# Side-chain swaps in a minibinder for PhzF

Target, the phenazine biosynthesis protein PhzF from Enterobacteriaceae: MQEIQFYLVDAFSDKNFGGNAAAVCPLSEWLADDVLLKMAQQHNQSETAFFVRTDEGYELRWFTTLAEINLCGHATLAAAHVIFEYLDHPSATILFSTRFVGELRVTRNGDWLTLDFPAWSTSPVQNPPADLLTGLGLEAAVEVREGRDYLVVLADRQQVEAVRPDMARLRTLGKMICVSAPDEEYDFVSRFFCPGEGGAGRSGHRLRP

Starting binder, 69 residues: MSDFFKKVVMWDDDGDPYIVYYDPNIPGLLAILKKNGRVLLFLDPSYLRVKKFLLRIDEDGKMTIEKLD

Folding the sequences together gives this model.
């Protein structure tokens, strides 16, 4: 029998409470990923922020009811609020370490919490490699951007779900590929393809949503 | 709530444009897109409501939730 406290923090509470609250779950130690996902499903919010205290701050991870995600700004602010208000944090700055975006810092200035984080560190690609769109089975995209990975922006969720990649063709690009679109139910939906790096071994892409 | 943010273009003291994102249903949360591609989020916690809960996990992995206060 384990007992784990959590908080519901409604960042949308001015006129309506409910529906879009973030769950915040302090942990004494990390649990298995499948347990974290089941907990997030029980919390039944848009996102759950889990964190574990470290020497310098906290390690922070975010889950939807479907999967772990790379970054969630409002859930990070919700977690920071809980730390400041309920966990007796001794300074005006909380340092979070994260798996996908490095360190995040939340600062309390008077009554305001402030978070500075990357939205997306990419640049537009005017002439993307022909094998990118062809390898994704696409005639066009709304936008193609490039950073460490390729980001291919499509118009809607249905287009993302319909992509059937030609992994052999995509392998020639030498980079991971993210296909993403805005969605009314979620802020964005994304699929990652890792076509393999010369003998990619096990999995060449993230698990399906 | 399909449109979480609206935007207003503003100018800093050097005359460079920046965009403030807000949702009129969440007056305590602002987002500013900086020139370097980073985002600043500002939150007034007086707009937050917090409820406390306890989640129990039994030996079979079954989970139950109890509201605290």
């Amino acid at each position: 029998m384990q007992e784990i406290q959590f908080y519901l923090v409604d960042a949308f509470s001015d006129k309506n409470f409910g529906g879009n609250a973030a769950a915040v779950c302090p942990l004494s130690e990390w649990l298995a990923d499948d347990v974290l996902l089941k907990m997030a499903q029980q919390h039944n919010q848009s996102e759950t922020a889990f964190f574990v205290r470290t020497d310098e701050g906290y390690e922070l991870r975010w889950f939807t009811t479907l999967a772990e995600i790379n970054l969630c700004g409002h859930a990070t602010l919700a977690a920071a609020h809980v730390i400041f208000e309920y966990l007796d944090h001794p300074s005006a700055t909380i340092l979070f370490s994260t798996r996908f975006v490095g360190e995040l810092r939340v600062t309390r200035n008077g009554d305001w919490l402030t978070l500075d984080f990357p939205a997306w560190s990419t640049s537009p690609v005017q002439n993307p490699p022909a094998d990118l769109l062809t390898g994704l089975g696409l005639e066009a995209a709304v936008e193609v951007r490039e950073g460490r990975d390729y980001l291919v922006v499509l118009a809607d969720r249905q287009q993302v779900e319909a992509v059937r990649p030609d992994m052999a063709r995509l392998r020639t690009l030498g980079k991971m590929i993210c296909v993403s679109a805005p969605d009314e139910e979620y802020d964005f939906v994304s699929r990652f393809f890792c076509p393999g790096e010369g003998g990619a071994g096990r999995s060449g892409h993230r698990l399906r949503p | 709530m399909s449109d979480f943010f609206k935007k207003v273009v503003m100018w800093d003291d050097d005359g460079d444009p920046y965009i403030v994102y807000y949702d009129p249903n969440i007056p305590g949360l602002l987002a500013i897109l900086k020139k370097n591609g980073r985002v600043l989020l500002f939150l007034d916690p007086s707009y937050l409501r917090v409820k406390k809960f306890l989640l129990r996990i039994d030996e079979d992995g079954k989970m139950t939730i109890e509201k605290l206060d």

The binder meets the target along two strand edges. Binder strand 4 pairs its backbone with target L113, L115, F117 and A119, while strand 5 pairs with target Q2, I4, F6, L8 and D10. Side chains from these strands also reach target helices, at M39, Q42, L77 and H81.

All structures and outcomes here come from a prediction model, with nothing measured in an experiment. Each design adds swaps to the working design, the best so far, and is compared with it.

## R38Q+R49P

Binder R38 forms a salt bridge and a hydrogen bond with target D116. Binder R49 pairs its backbone with target D10 and rests on F17.

The design is far inferior by the score, and the model cannot place it with confidence. Glutamine lacks the charge for a salt bridge and proline lacks a backbone NH, so both strand edges may suffer.

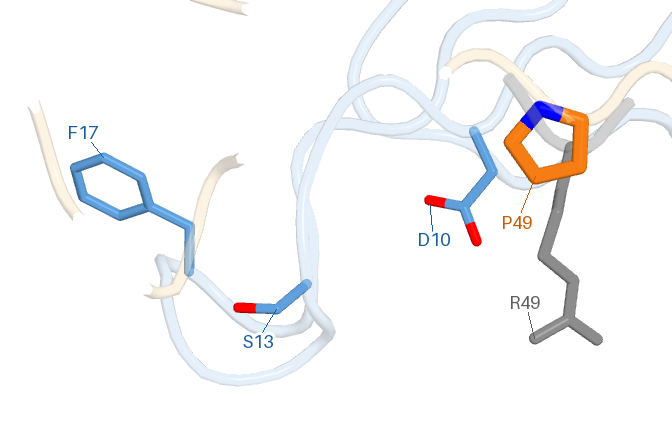
R49P near target D10, S13 and F17, with the old side chain gray, the new one orange and target residues blue. These views use one predicted model apiece and draw its polar contacts as dashes; the description keeps to bonds found in a majority of the models.

## L55F+I65K

Binder L55 lies against target F6, M39 and Q42, and binder I65 shares F6 and Q42.

By the score, this pair is inferior. F55 adds target I4 and H43, and K65 hydrogen-bonds to the Q42 backbone, but a few contacts elsewhere disappear. A larger ring and a charge may fit this partly greasy patch less well.

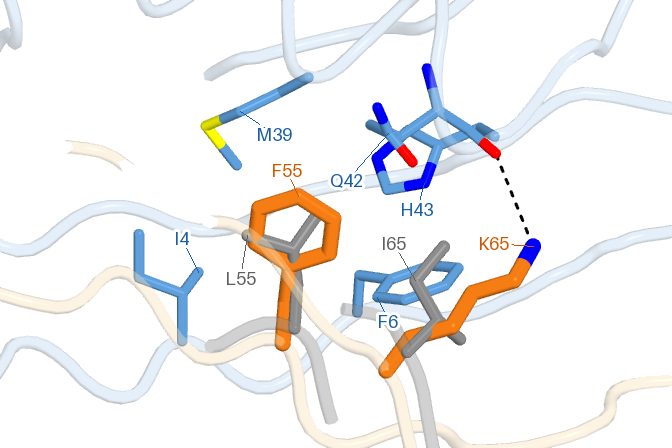
L55F+I65K with target I4, F6, M39, Q42 and H43, the old binder overlaid on the new pose.

## L30R+L43E

Binder L30 touches target W112. Binder L43 contacts target L77 and L113 and pairs with the L113 backbone.

The result is superior by the score and becomes the working design. R30 still touches W112, and E43 keeps L77 and the backbone bond. Binder F5 gains target R206, while binder P45 loses target H81 and D111. These contacts do not explain the gain.

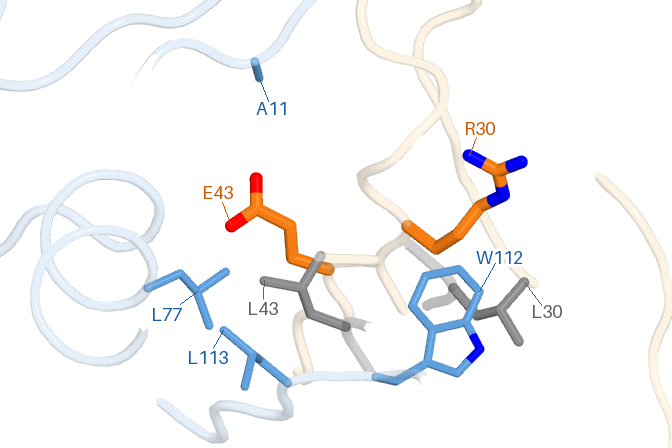
L30R+L43E with target A11, L77, W112 and L113.

## K6R+P45T

Binder K6, in helix 1, grazes target Y186. Binder P45, in the loop after strand 4, only brushes target H81, D111, W112 and L113.

This design is superior by the score, so both swaps carry forward. The pose shifts, and R6 forms a salt bridge with target E47 and a hydrogen bond with H74. T45 settles against target H81 and L113 and bonds to the D111 backbone. Binder K7 gains a salt bridge with target D149 and contacts with M176 and F192.

Arginine offers more hydrogen-bond donors than lysine, and threonine supplies the NH and hydroxyl that proline lacks. Either or both could account for the gain.

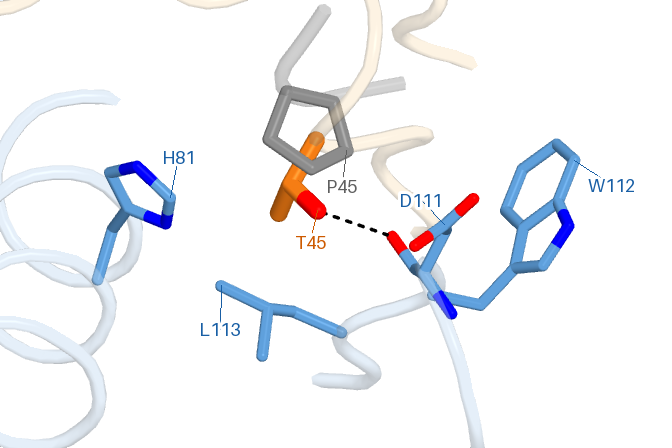
P45T with target H81, D111, W112 and L113.

## F42E+K51R

Binder F42 lies on target W112 and T114, and binder K51 pairs with the target L8 backbone.

The score is about level, and the working design stays. E42 reaches the same two residues, and R51 keeps its bond while adding contact with L8. An aromatic ring at 42 appears dispensable, although opposing effects could be cancelling.

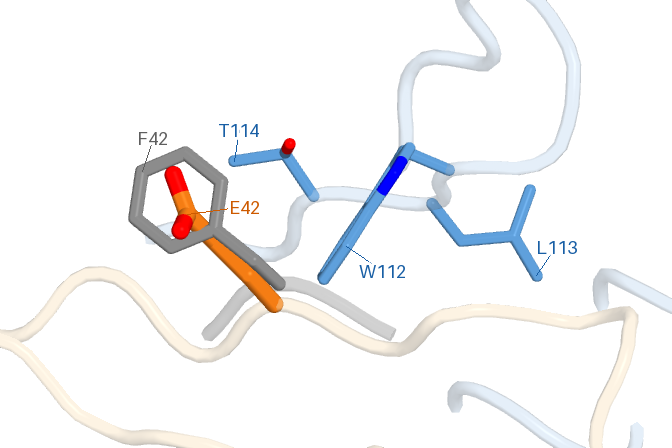
F42E with target W112, L113 and T114.

## Y21F+K51R

Binder Y21, on strand 2, rests on target W120. K51 again starts with only its backbone bond to target L8.

The combination proves inferior by the score. The pose moves, F21 meets target F188 and H205, and R51 forms a salt bridge with target D10. Binder R6 loses its packing against target H74, and K7 loses D149 and M176. Since K51R was tolerated alongside F42E, suspicion falls on removing the tyrosine hydroxyl.

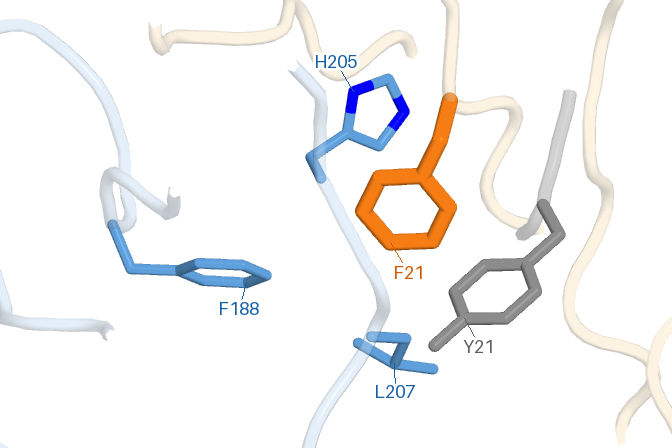
Y21F with target F188, H205 and L207, the old binder overlaid on the new pose.

## S2D+E43M

Binder S2 has no steady partner. In the working design, E43 pairs with the target L113 backbone.

The score rates this design inferior. D2 forms a salt bridge with target R191 and M43 touches target L77, but the pose shifts and the same R6 and K7 contacts go. The new charge pair may draw helix 1 out of position.

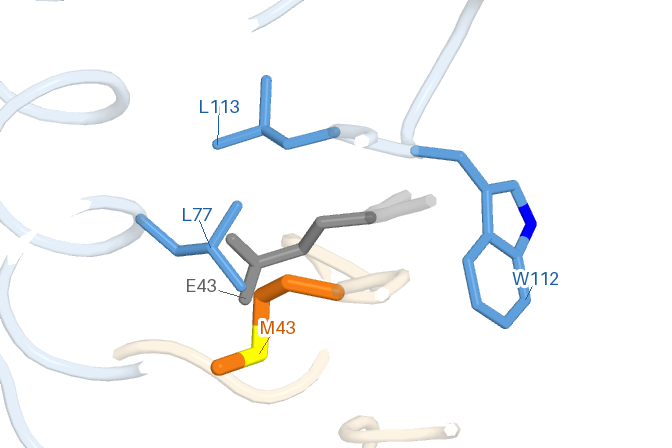
E43M with target L77, W112 and L113.

## W11M+I57F

Binder W11, on strand 1, covers target V153, A181 and P182. Binder I57 pairs with the target Q2 backbone.

Together the swaps are inferior by the score. F57 adds contacts with target I4, V35 and M39, but M11 finds no stable partner, and R6 and K7 lose contacts as the binder moves. Flexible methionine probably cannot replace tryptophan's broad surface.

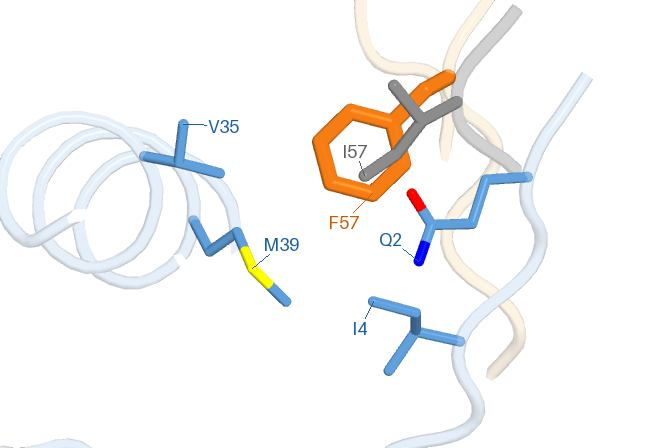
I57F with target Q2, I4, V35 and M39.

## W11Y+Y21F

Here both binder residues stay aromatic: W11, which lies on target V153, A181 and P182, and Y21, which lies on target W120.

Again the design is inferior by the score. In the shifted pose, Y11 has no lasting contact and F21 meets target L207. Aromatic character alone seems insufficient, so ring size and hydrogen-bonding groups may matter.

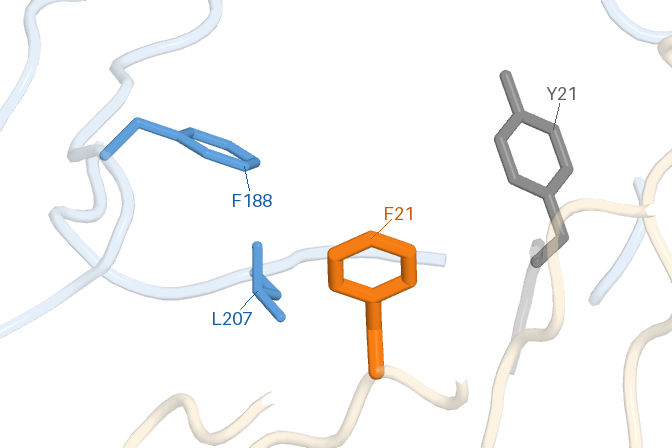
Y21F with target F188 and L207, the old binder overlaid on the new pose.

## V9A+R56K

Binder V9 sits against target S180 and S190. Binder R56 touches target M1 and forms a salt bridge with E3.

By the score, the outcome is inferior. The binder shifts, A9 merely grazes target D187, and K56 touches E3 without the salt bridge. Both replacements are smaller and plausibly fall short of their partners.

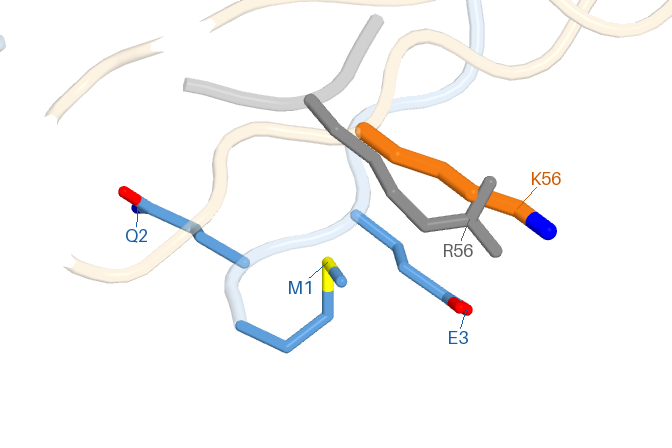
R56K with target M1, Q2 and E3.

## M10Y+L40P

Binder M10 contacts target F188, and binder L40, midway along strand 4, contacts target D116.

This design comes out far inferior by the score. Y10 has no steady contact, P40 only skims target residues 114 to 117, and binder I19 loses its backbone bond to target W120 as the pose changes. Proline likely distorts the pairing strand, though tyrosine's bulk may contribute.

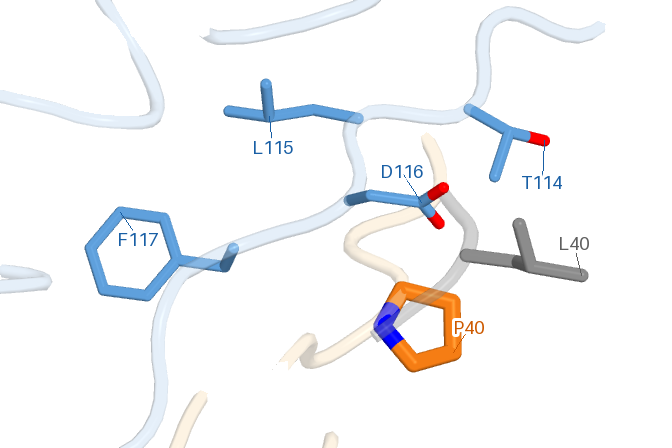
L40P with target T114, L115, D116 and F117.

## F5Y+L54E

Binder F5 leans on target R202, and binder L54 on target E3 and I4.

The score marks the pair as far inferior. The pose shifts, Y5 makes only glancing contacts, and E54 lies close to target E3. Repulsion between the glutamates is a likely cause, but F5Y may share the blame.

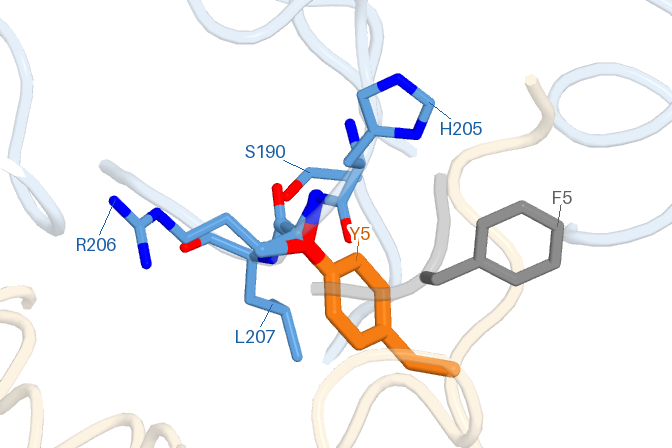
F5Y with target S190, H205, R206 and L207, the old binder overlaid on the new pose.

## Y21W+L29I

Binder Y21 lies on target W120, while binder L29 hardly reaches target H74 and L77.

The design is inferior by the score. Neither new residue holds a contact, and the binder moves. Both a larger and a smaller ring at 21 have now lost W120, which suggests a particular fit for tyrosine.

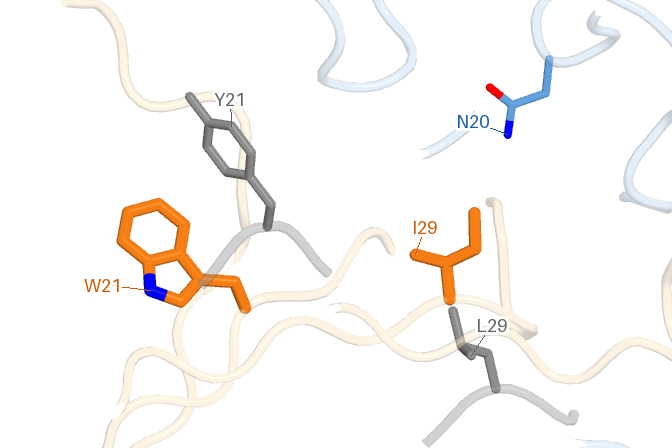
Y21W+L29I with target N20, the old binder overlaid on the new pose.

## K52L+R56E

Binder K52 lies along target Y7 and Y86, and R56 has its salt bridge with target E3.

Far inferior by the score, this design yields no reliable pose. Reversing the charge at 56 probably turns attraction into repulsion, and leucine may cover the tyrosines less well than the longer lysine.

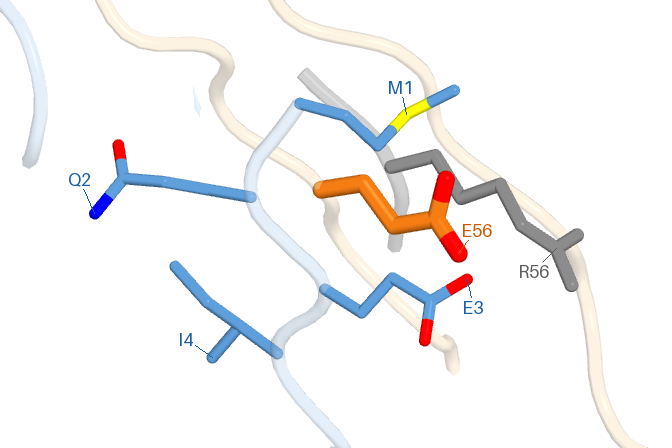
R56E with target M1, Q2, E3 and I4, the variant overlaid on the earlier pose.

## L41R+F53H

Binder L41 nestles among target G73, L77, L115 and F117. Binder F53 lies on target F6 and L8.

The result is far inferior by the score. Both backbone bonds survive and H53 keeps its neighbours, but R41 trades packing on G73 and L115 for H74. Placing a charge and a polar ring in hydrophobic sites probably costs more than their contacts repay.

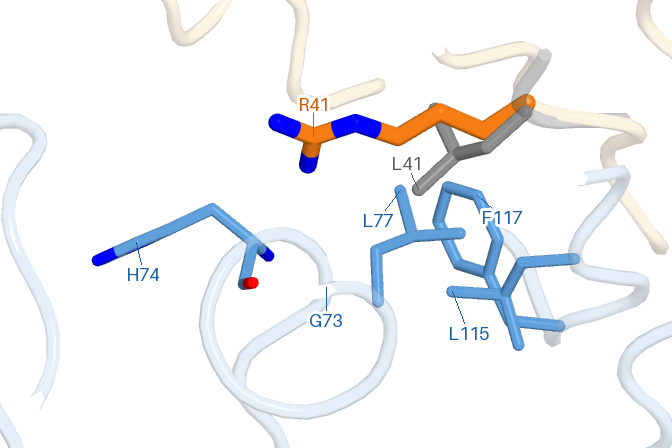
L41R with target G73, H74, L77, L115 and F117.

## The final design

The best design carries K6R+L30R+L43E+P45T. It is far superior to the start by the score, and its predicted interface is confident.

Final binder: MSDFFRKVVMWDDDGDPYIVYYDPNIPGLRAILKKNGRVLLFEDTSYLRVKKFLLRIDEDGKMTIEKLD

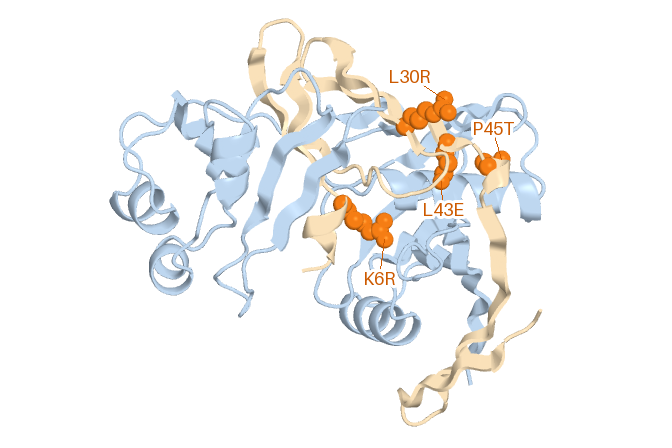
The final complex, target pale blue and binder pale orange, with changed side chains as orange spheres.

## What PhzF wants from a binder

The predictions favor intact backbone pairing along binder strands 4 and 5, supported by hydrophobic L41, F53, L55 and I65. They favor positive side chains facing target acids: R6 at E47, K7 at D149, R38 at D116 and R56 at E3. They also favor T45 bonding to target D111, W11 covering target V153, A181 and P182, and Y21 on target W120. Positions 42, 43 and 51 appear more tolerant in the side chain.

The modelled results argue against proline in the pairing strands, acids near target E3 and charges in hydrophobic pockets. A new contact often counts for little when the pose shifts and R6 and K7 lose theirs. Because every design changes two residues, each single-position preference remains an inference.